Our target is a CHCH domain-containing protein from flowering plants: MGNTVDAAGNPIPTSAVLMAASKHIATRCRDENVAFLKCKKDDPNPEKCLDKGHQVTRCVLSLLKDLHQRCTKEMDAYAGCMYYHTNEFELCRKEQKEFEKACPL

Our starting design is a 63-residue minibinder: QSVEDLSDKDWDKLVKEAMKEAKKEVKKILKEEGGKSPESLKIRAIIALYDFLIVIAEKLEKQ

The site is mostly helical. The binder's first helix lies against the target's Met19, Ser22, Lys23 and Phe89, with charged partners such as Glu88 and Arg93 nearby. Its second helix covers a largely hydrophobic stretch that includes the target's Leu18, Ile25, Phe36, Leu37, Val56 and Val60.

Every structure and binding outcome here is computed, and none is measured. We compare each trial with the best design so far, which we call the reference.

## Trial 1: positions 54 and 60

With Ile54Met/Leu60Gln, predicted affinity stays about level. The binder's residue 54 keeps the target's Phe36 and trades Leu37 for Lys40. At position 60, leucine only grazes the target's Ala26 and Arg30, whereas glutamine packs against them and makes hydrogen bonds involving backbone atoms. New contacts need not add up to a gain, and we keep the starting design.

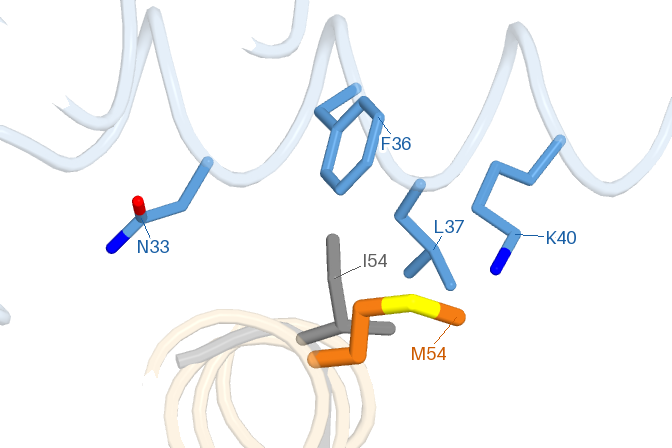
Ile54Met near the target's Asn33, Phe36, Leu37 and Lys40, with the old side chain gray, the new one orange and target residues blue. Only one of the repeated predictions is pictured each time, with dashes for its possible hydrogen bonds; the discussion ignores those that don't recur across predictions.

## Trial 2: positions 12, 46 and 57

Asp12Thr/Ile46Glu/Ala57Gln is predicted to improve binding. Ala57 hardly reaches the target's Asn33, but the longer, polar glutamine hydrogen-bonds to it and packs against both it and Arg30. Thr12 turns a salt bridge with the target's Arg93 into a hydrogen bond, and Glu46 finds no steady partner. Gln57 is a plausible contributor, though the whole pose also shifts. This becomes the reference.

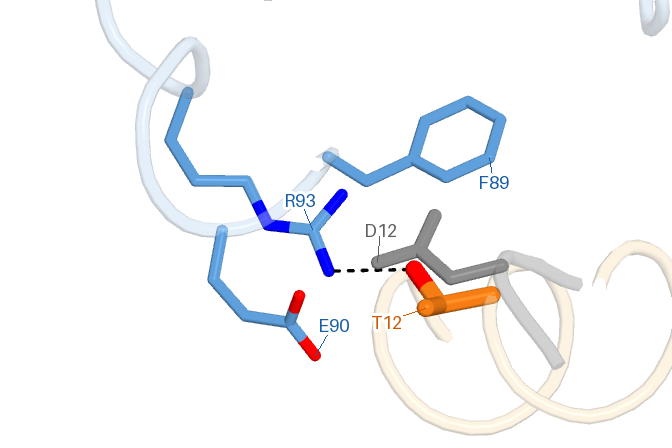
Asp12Thr with the target's Phe89, Glu90 and Arg93.

## Trial 3: positions 11, 54, 57 and 58

The predicted effect of Trp11Phe/Ile54Val/Gln57Arg/Glu58Lys is strongly negative. No reliable pose emerges, so we can only consider what is disturbed. In the reference, Trp11 hydrogen-bonds to the target's Ser22, Ile54 packs around Phe36, Gln57 bonds to Asn33, and Glu58 pairs with Lys41. Adding positive charges near the target's Arg30 and Lys41 may hurt, but we cannot single out a cause.

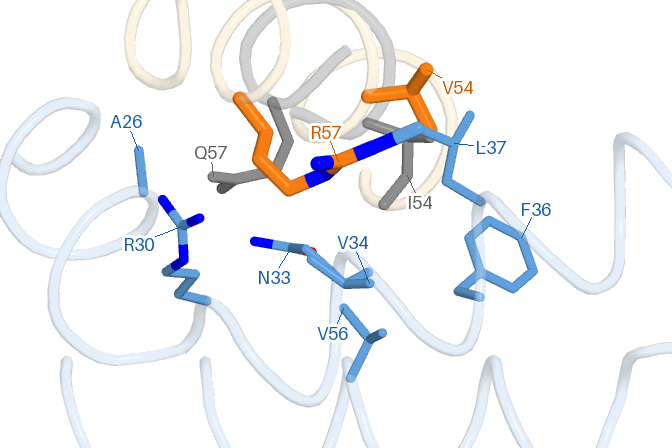
Gln57Arg and Ile54Val among target residues including Arg30, Asn33, Phe36 and Leu37.

## Trial 4: positions 45 and 50

In the Ala45Leu/Tyr50Met mutant, predicted binding is diminished. The binder's residue 45 has no lasting contact before or after. Tyr50 packs against the target's Thr57 and Val60, while methionine keeps only Val60. In these surroundings the slimmer side chain may cover less of the patch. We keep the reference.

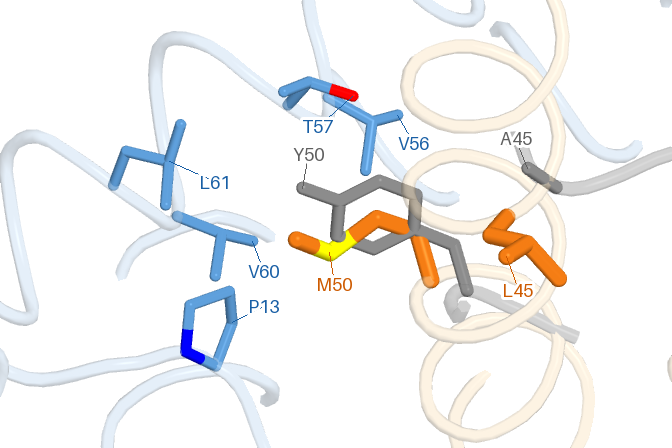
Tyr50Met and Ala45Leu with the target's Pro13, Val56, Thr57, Val60 and Leu61.

## Trial 5: positions 3 and 58

Val3His/Glu58Arg registers as a predicted loss of affinity. Val3, in the binder's opening loop, rests on the target's Lys23 and Ala26, and histidine loses that hold. Arg58 still packs against the target's Leu37 but cannot form glutamate's salt bridge with Lys41. Either loss could matter, and neither replacement is kept.

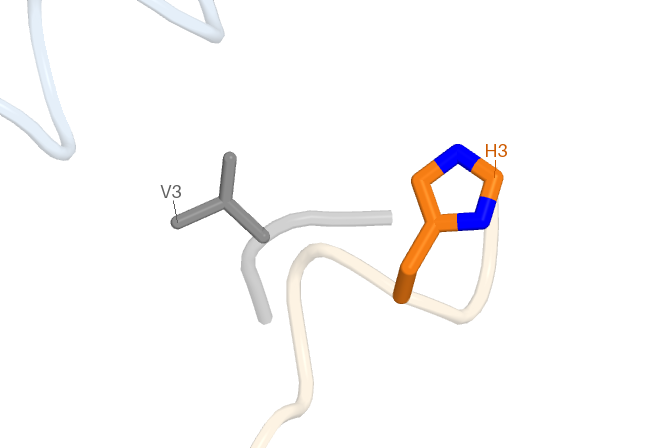
Val3His, with the old binder laid onto the new pose and no target residue close enough to draw.

## Trial 6: position 12

With Thr12Asp, predicted affinity is essentially retained. Aspartate restores the salt bridge to the target's Arg93 and still packs against Phe89, while a backbone hydrogen bond between the binder's Asp8 and Arg93 disappears. Either small polar residue seems to serve, which suggests that trial 2 owes its gain to the other replacements. The reference stands.

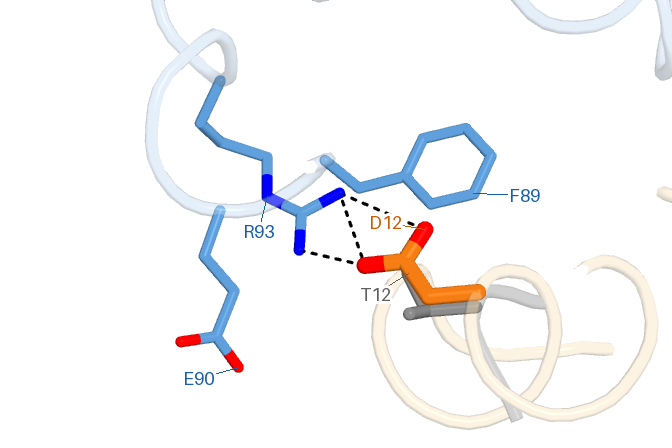
Thr12Asp beside the target's Phe89, Glu90 and Arg93.

## Trial 7: positions 8, 12, 50 and 53

Asp8Gln/Thr12Asp/Tyr50Met/Leu53Ala is predicted to strengthen binding. Gln8 hydrogen-bonds to the target's Lys23 and Gln96, giving up aspartate's salt bridge to Lys23 but also removing a negative charge near Glu100. Asp12 pairs with the target's Arg93.

On the second helix, Leu53 packs against the target's Ile25, where alanine makes only light contact. Met50 now reaches the target's Phe36, Gly53 and Val56, unlike in trial 4, perhaps because its smaller neighbor lets the helix settle differently. The combination becomes the reference, even though the binder's Asp51 and Glu58 lose their salt bridges to the target's Lys40 and Lys41.

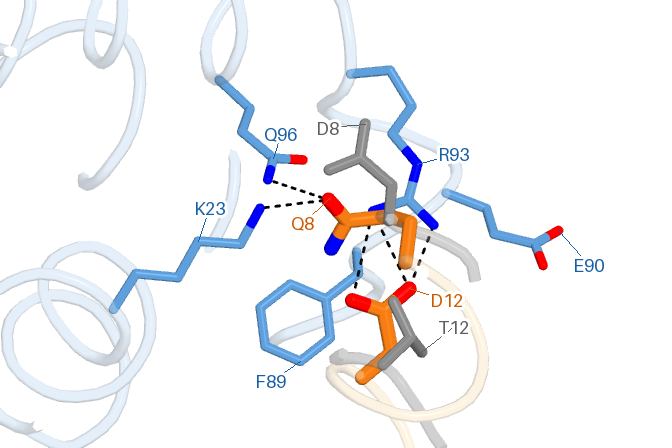
Asp8Gln and Thr12Asp with the target's Lys23, Phe89, Glu90, Arg93 and Gln96.

## Trial 8: positions 11, 15 and 53

The modelled effect of Trp11Tyr/Val15Leu/Ala53Leu on binding is sharply negative, and no dependable pose remains. In the reference, Trp11 lies on the target's Ser22, Lys23 and Ala26, and Val15 fits against Met19, Ser22 and Phe89. Larger side chains at 15 and 53 might crowd the interface, but earlier references accommodate Leu53, so that is only a guess. We discard the set.

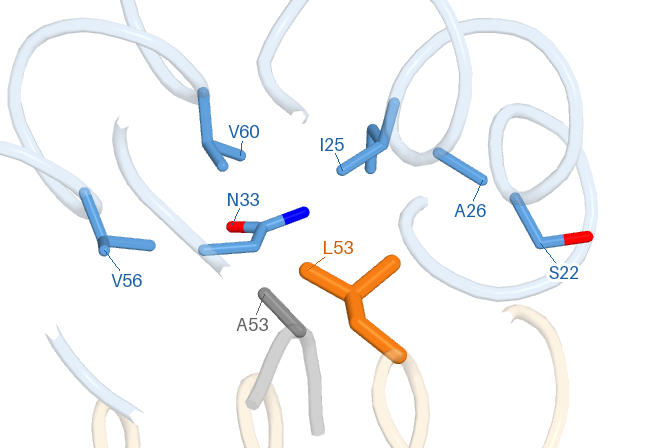
Ala53Leu among the target's Ser22, Ile25, Ala26, Asn33, Val56 and Val60.

## Trial 9: positions 3, 15 and 56

For the Val3His/Val15Ile/Ile56Tyr mutant, computed binding is weaker. His3 again lets go of the target's Lys23, while Ile15 keeps valine's partners. Tyr56 packs against the target's Ser22 and Ala26, which isoleucine only brushes, and the binder's Trp11 loses its hold on Ser22. The tyrosine may be competing for the same surface. The reference is unchanged.

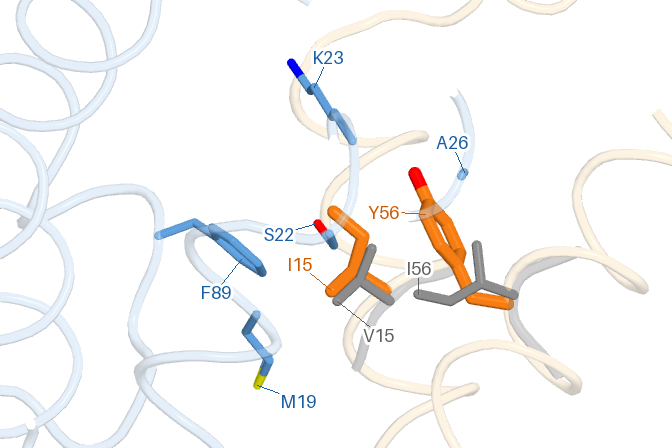
Val15Ile and Ile56Tyr with the target's Met19, Ser22, Lys23, Ala26 and Phe89.

## Trial 10: position 53

Ala53Gly looks neutral for predicted affinity. Alanine's contact with the target's Ile25, Asn33, Val56 and Val60 is already faint, and glycine just skims the first two. Some neighboring packing also goes, at no clear cost. The methyl group appears to contribute little, but Ala53 stays.

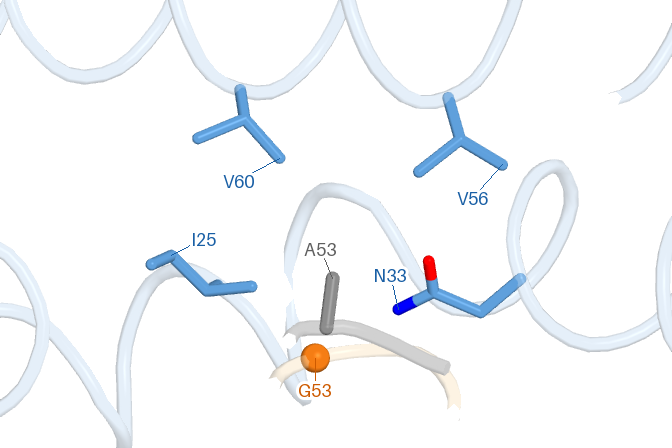
Ala53Gly facing the target's Ile25, Asn33, Val56 and Val60.

## Trial 11: positions 16, 19, 53 and 54

With Lys16Arg/Met19Trp/Ala53Ile/Ile54Leu, predicted affinity falls. Arg16 adds a salt bridge to the target's Glu90 alongside Glu88, and Ile53 packs against Leu18, Ile25 and Val60. However, Trp19 loses the target's Leu18, Leu54 loses Val56, and the binder's Trp11 and Val15 slacken their grip on Ser22. The added bulk may unseat the helices, and we carry none of it forward.

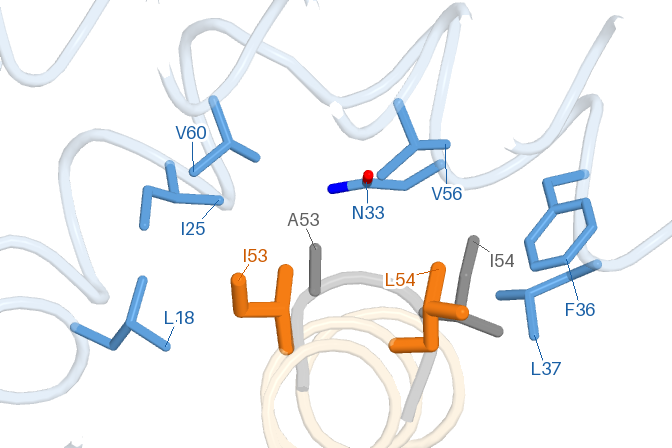
Ile54Leu and Ala53Ile among target residues including Leu18, Ile25, Phe36 and Val60.

## Trial 12: position 48

Ala48Leu is expected to improve binding. Alanine at this second-helix position has no steady contact, whereas leucine reaches the target's Leu18. Since this is a lone replacement, we can credit it directly, and the likely reason is that it buries more hydrophobic surface without displacing other contacts. This is the new reference.

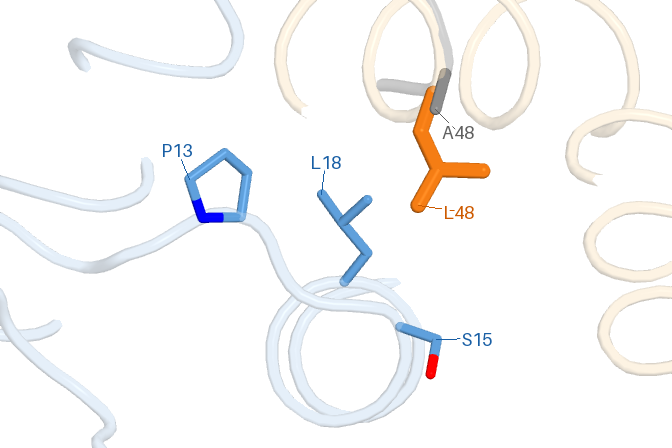
Ala48Leu with the target's Pro13, Ser15 and Leu18.

## Trial 13: positions 52, 53 and 57

The predicted effect of Phe52Tyr/Ala53Val/Gln57Glu is about neutral. Tyr52 gains a hydrogen bond to the backbone of the target's Leu18 but gives up phenylalanine's packing on Ser22 and Ile25. Val53 packs against the target's Asn33 and Val56, while Glu57 loses the hydrogen bond to Asn33 and the packing on Arg30 and Val34. Gains and losses may cancel, and the reference holds.

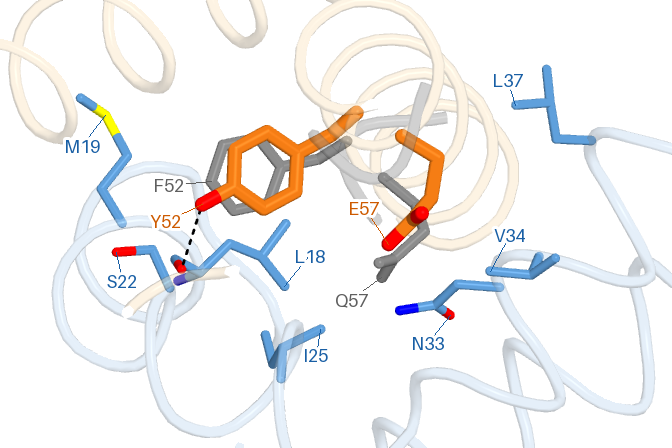
Gln57Glu and Phe52Tyr with target residues including Leu18, Ser22, Ile25 and Asn33.

## Trial 14: positions 11 and 12

In the Trp11Gln/Asp12Leu mutant, predicted binding is greatly diminished, leaving no trustworthy pose. Glutamine removes the aromatic face that lies on the target's Ser22, Lys23 and Ala26, and leucine cannot make aspartate's salt bridge to Arg93. Together they probably undo the first helix's anchorage, though we cannot separate their effects. Both are dropped.

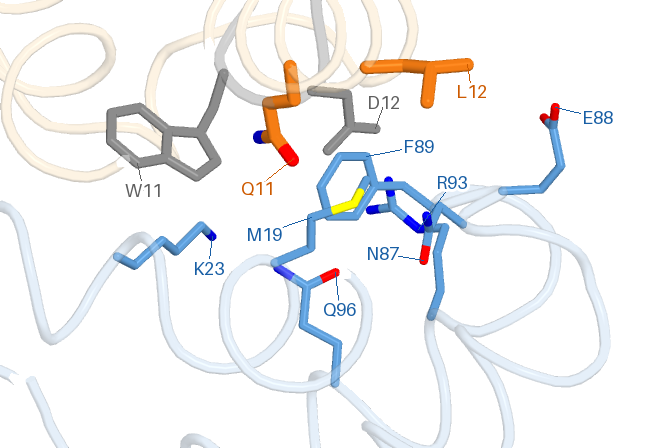
Trp11Gln and Asp12Leu near target residues including Met19, Lys23, Phe89 and Arg93.

## Trial 15: position 27

Lys27Glu registers no real change in predicted affinity. This position on the binder's first helix makes no stable contact with either side chain, which probably explains why even a charge reversal goes unnoticed. We keep lysine.

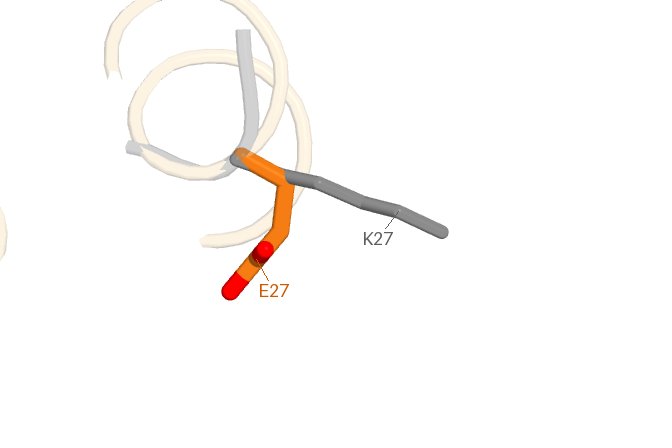
Lys27Glu, with no target residue near enough to draw.

## Trial 16: positions 1 and 49

With Gln1Pro/Leu49Ala, predicted affinity improves. Gln1 has no steady partner, while Pro1 makes a backbone hydrogen bond with the target's Arg30. Ala49 keeps the target's Leu18 and Val60 but gives up Pro13, Thr57 and Leu61, and the binder's Glu46 now packs against Leu61. The smaller residue may let the helix sit closer, although the contacts do not settle which replacement helps. Both enter the reference.

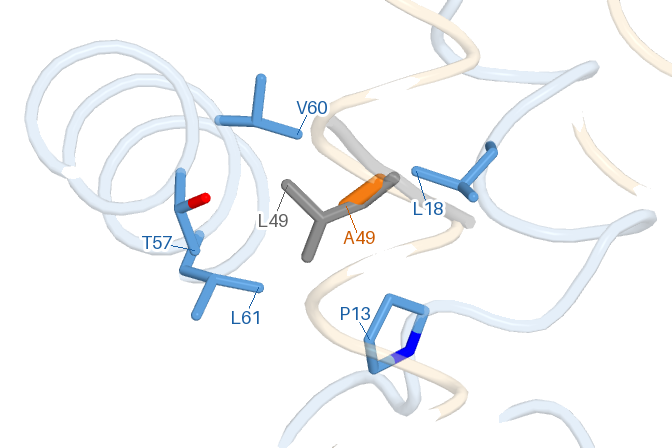
Leu49Ala with the target's Pro13, Leu18, Thr57, Val60 and Leu61.

## Trial 17: positions 8, 11, 53 and 54

Gln8Glu/Trp11Phe/Ala53Ser/Ile54Val is predicted to leave binding about where it is. Glu8 forms salt bridges with the target's Lys23 and Arg93, and Ser53 hydrogen-bonds to Asn33. Phe11 loses Ala26 and the hydrogen bond to Ser22, yet still packs on Ser22 and Lys23. Val54 keeps the target's Phe36, Leu37 and Val56. So Phe11 and Val54, both present in trial 3, are tolerable in this setting. The reference stays.

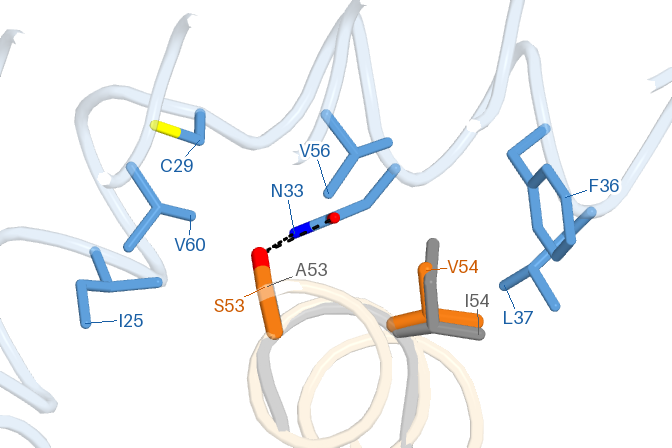
Ile54Val and Ala53Ser among target residues including Ile25, Asn33, Phe36 and Leu37.

## Trial 18: positions 45 and 58

The computed effect of Ala45Leu/Glu58Lys on binding is roughly neutral. The binder's residue 45 touches the target's Pro13 either way, and residue 58 keeps Leu37, though Pro1 loses its bond to Arg30. Unlike in trials 3 and 5, Glu58 has no salt bridge to lose, which may be why a positive charge is now tolerated. Neither replacement is adopted.

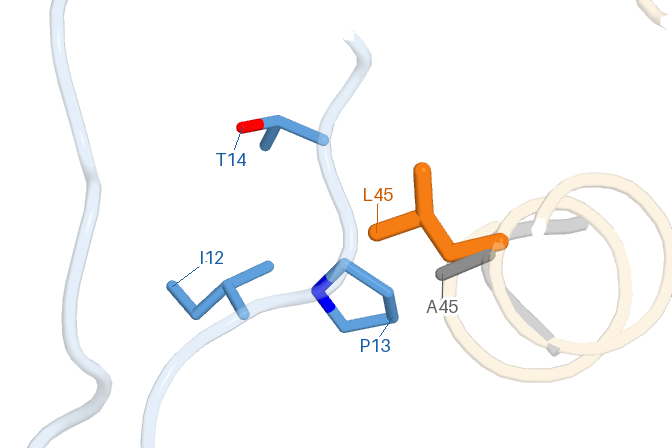
Ala45Leu with the target's Ile12, Pro13 and Thr14.

## Trial 19: positions 11, 32 and 43

In the Trp11Phe/Glu32Ala/Ile43Lys mutant, predicted binding is preserved. The binder's positions 32 and 43 have no steady contact before or after. Phe11 again packs on the target's Ser22 and Lys23 without tryptophan's hydrogen bond, and Pro1 loses its bond to Arg30. Neither bond appears essential, so aromatic packing may be what counts at position 11. We retain the reference.

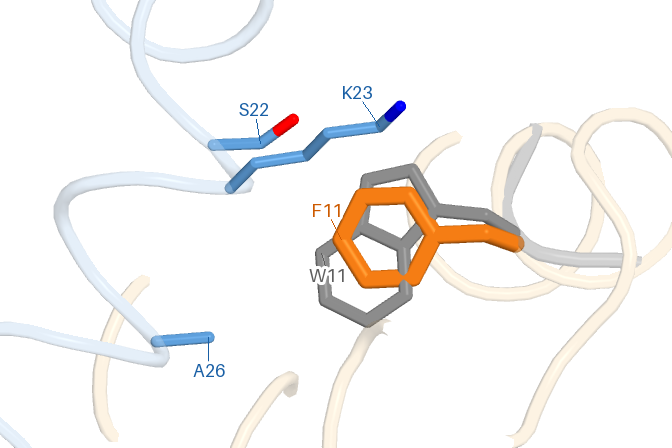
Trp11Phe against the target's Ser22, Lys23 and Ala26.

## The overall best design

The best design comes from trial 16: PSVEDLSQKDWDKLVKEAMKEAKKEVKKILKEEGGKSPESLKIRAEILAMDFAIVIQEKLEKQ

It differs from the start by Gln1Pro/Asp8Gln/Ile46Glu/Ala48Leu/Leu49Ala/Tyr50Met/Leu53Ala/Ala57Gln. Its interface is modelled with confidence, and it is predicted to bind far better than the starting design.

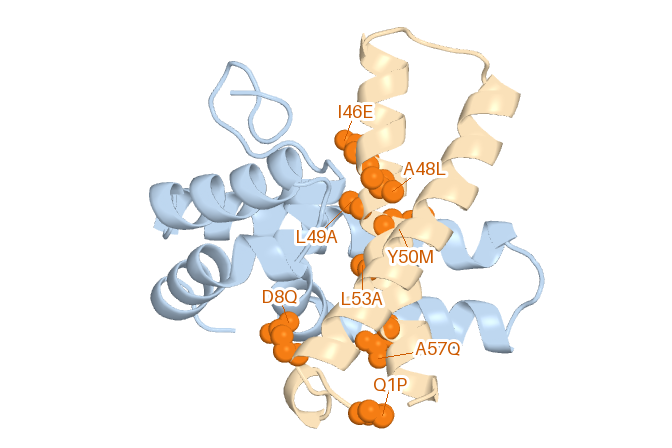
The whole final complex, with the target pale blue, the binder pale orange and side chains that differ from the start as orange spheres.

So what does this target want? On the binder's first helix, the predictions favor tryptophan or phenylalanine at 11, lying on the target's Ser22 and Lys23. They favor glutamine or glutamate at 8 and aspartate or threonine at 12, facing the target's Arg93. The best design also keeps Val15 and Met19 against the target's Met19, and Lys16 paired with Glu88.

On the second helix, the predictions favor hydrophobic cover for the target's Leu18, from Phe52 and, most clearly, Leu48. Met50 and Ile54 cover the target's Val56, with Ile54 also on Phe36 and Leu37, and Gln57 lies against Asn33. Between these, small residues suit the binder: alanine at 49, and alanine or something of similar size at 53.

What to avoid is less certain, because the losses all come from combined replacements. The predictions disfavor designs that put histidine in place of Val3, add bulk at 15, 19 or 56, strip away the aromatic ring at 11 together with the polar residue at 12, or make both 57 and 58 positive. Throughout, they favor side chains that add contact while leaving their neighbors seated.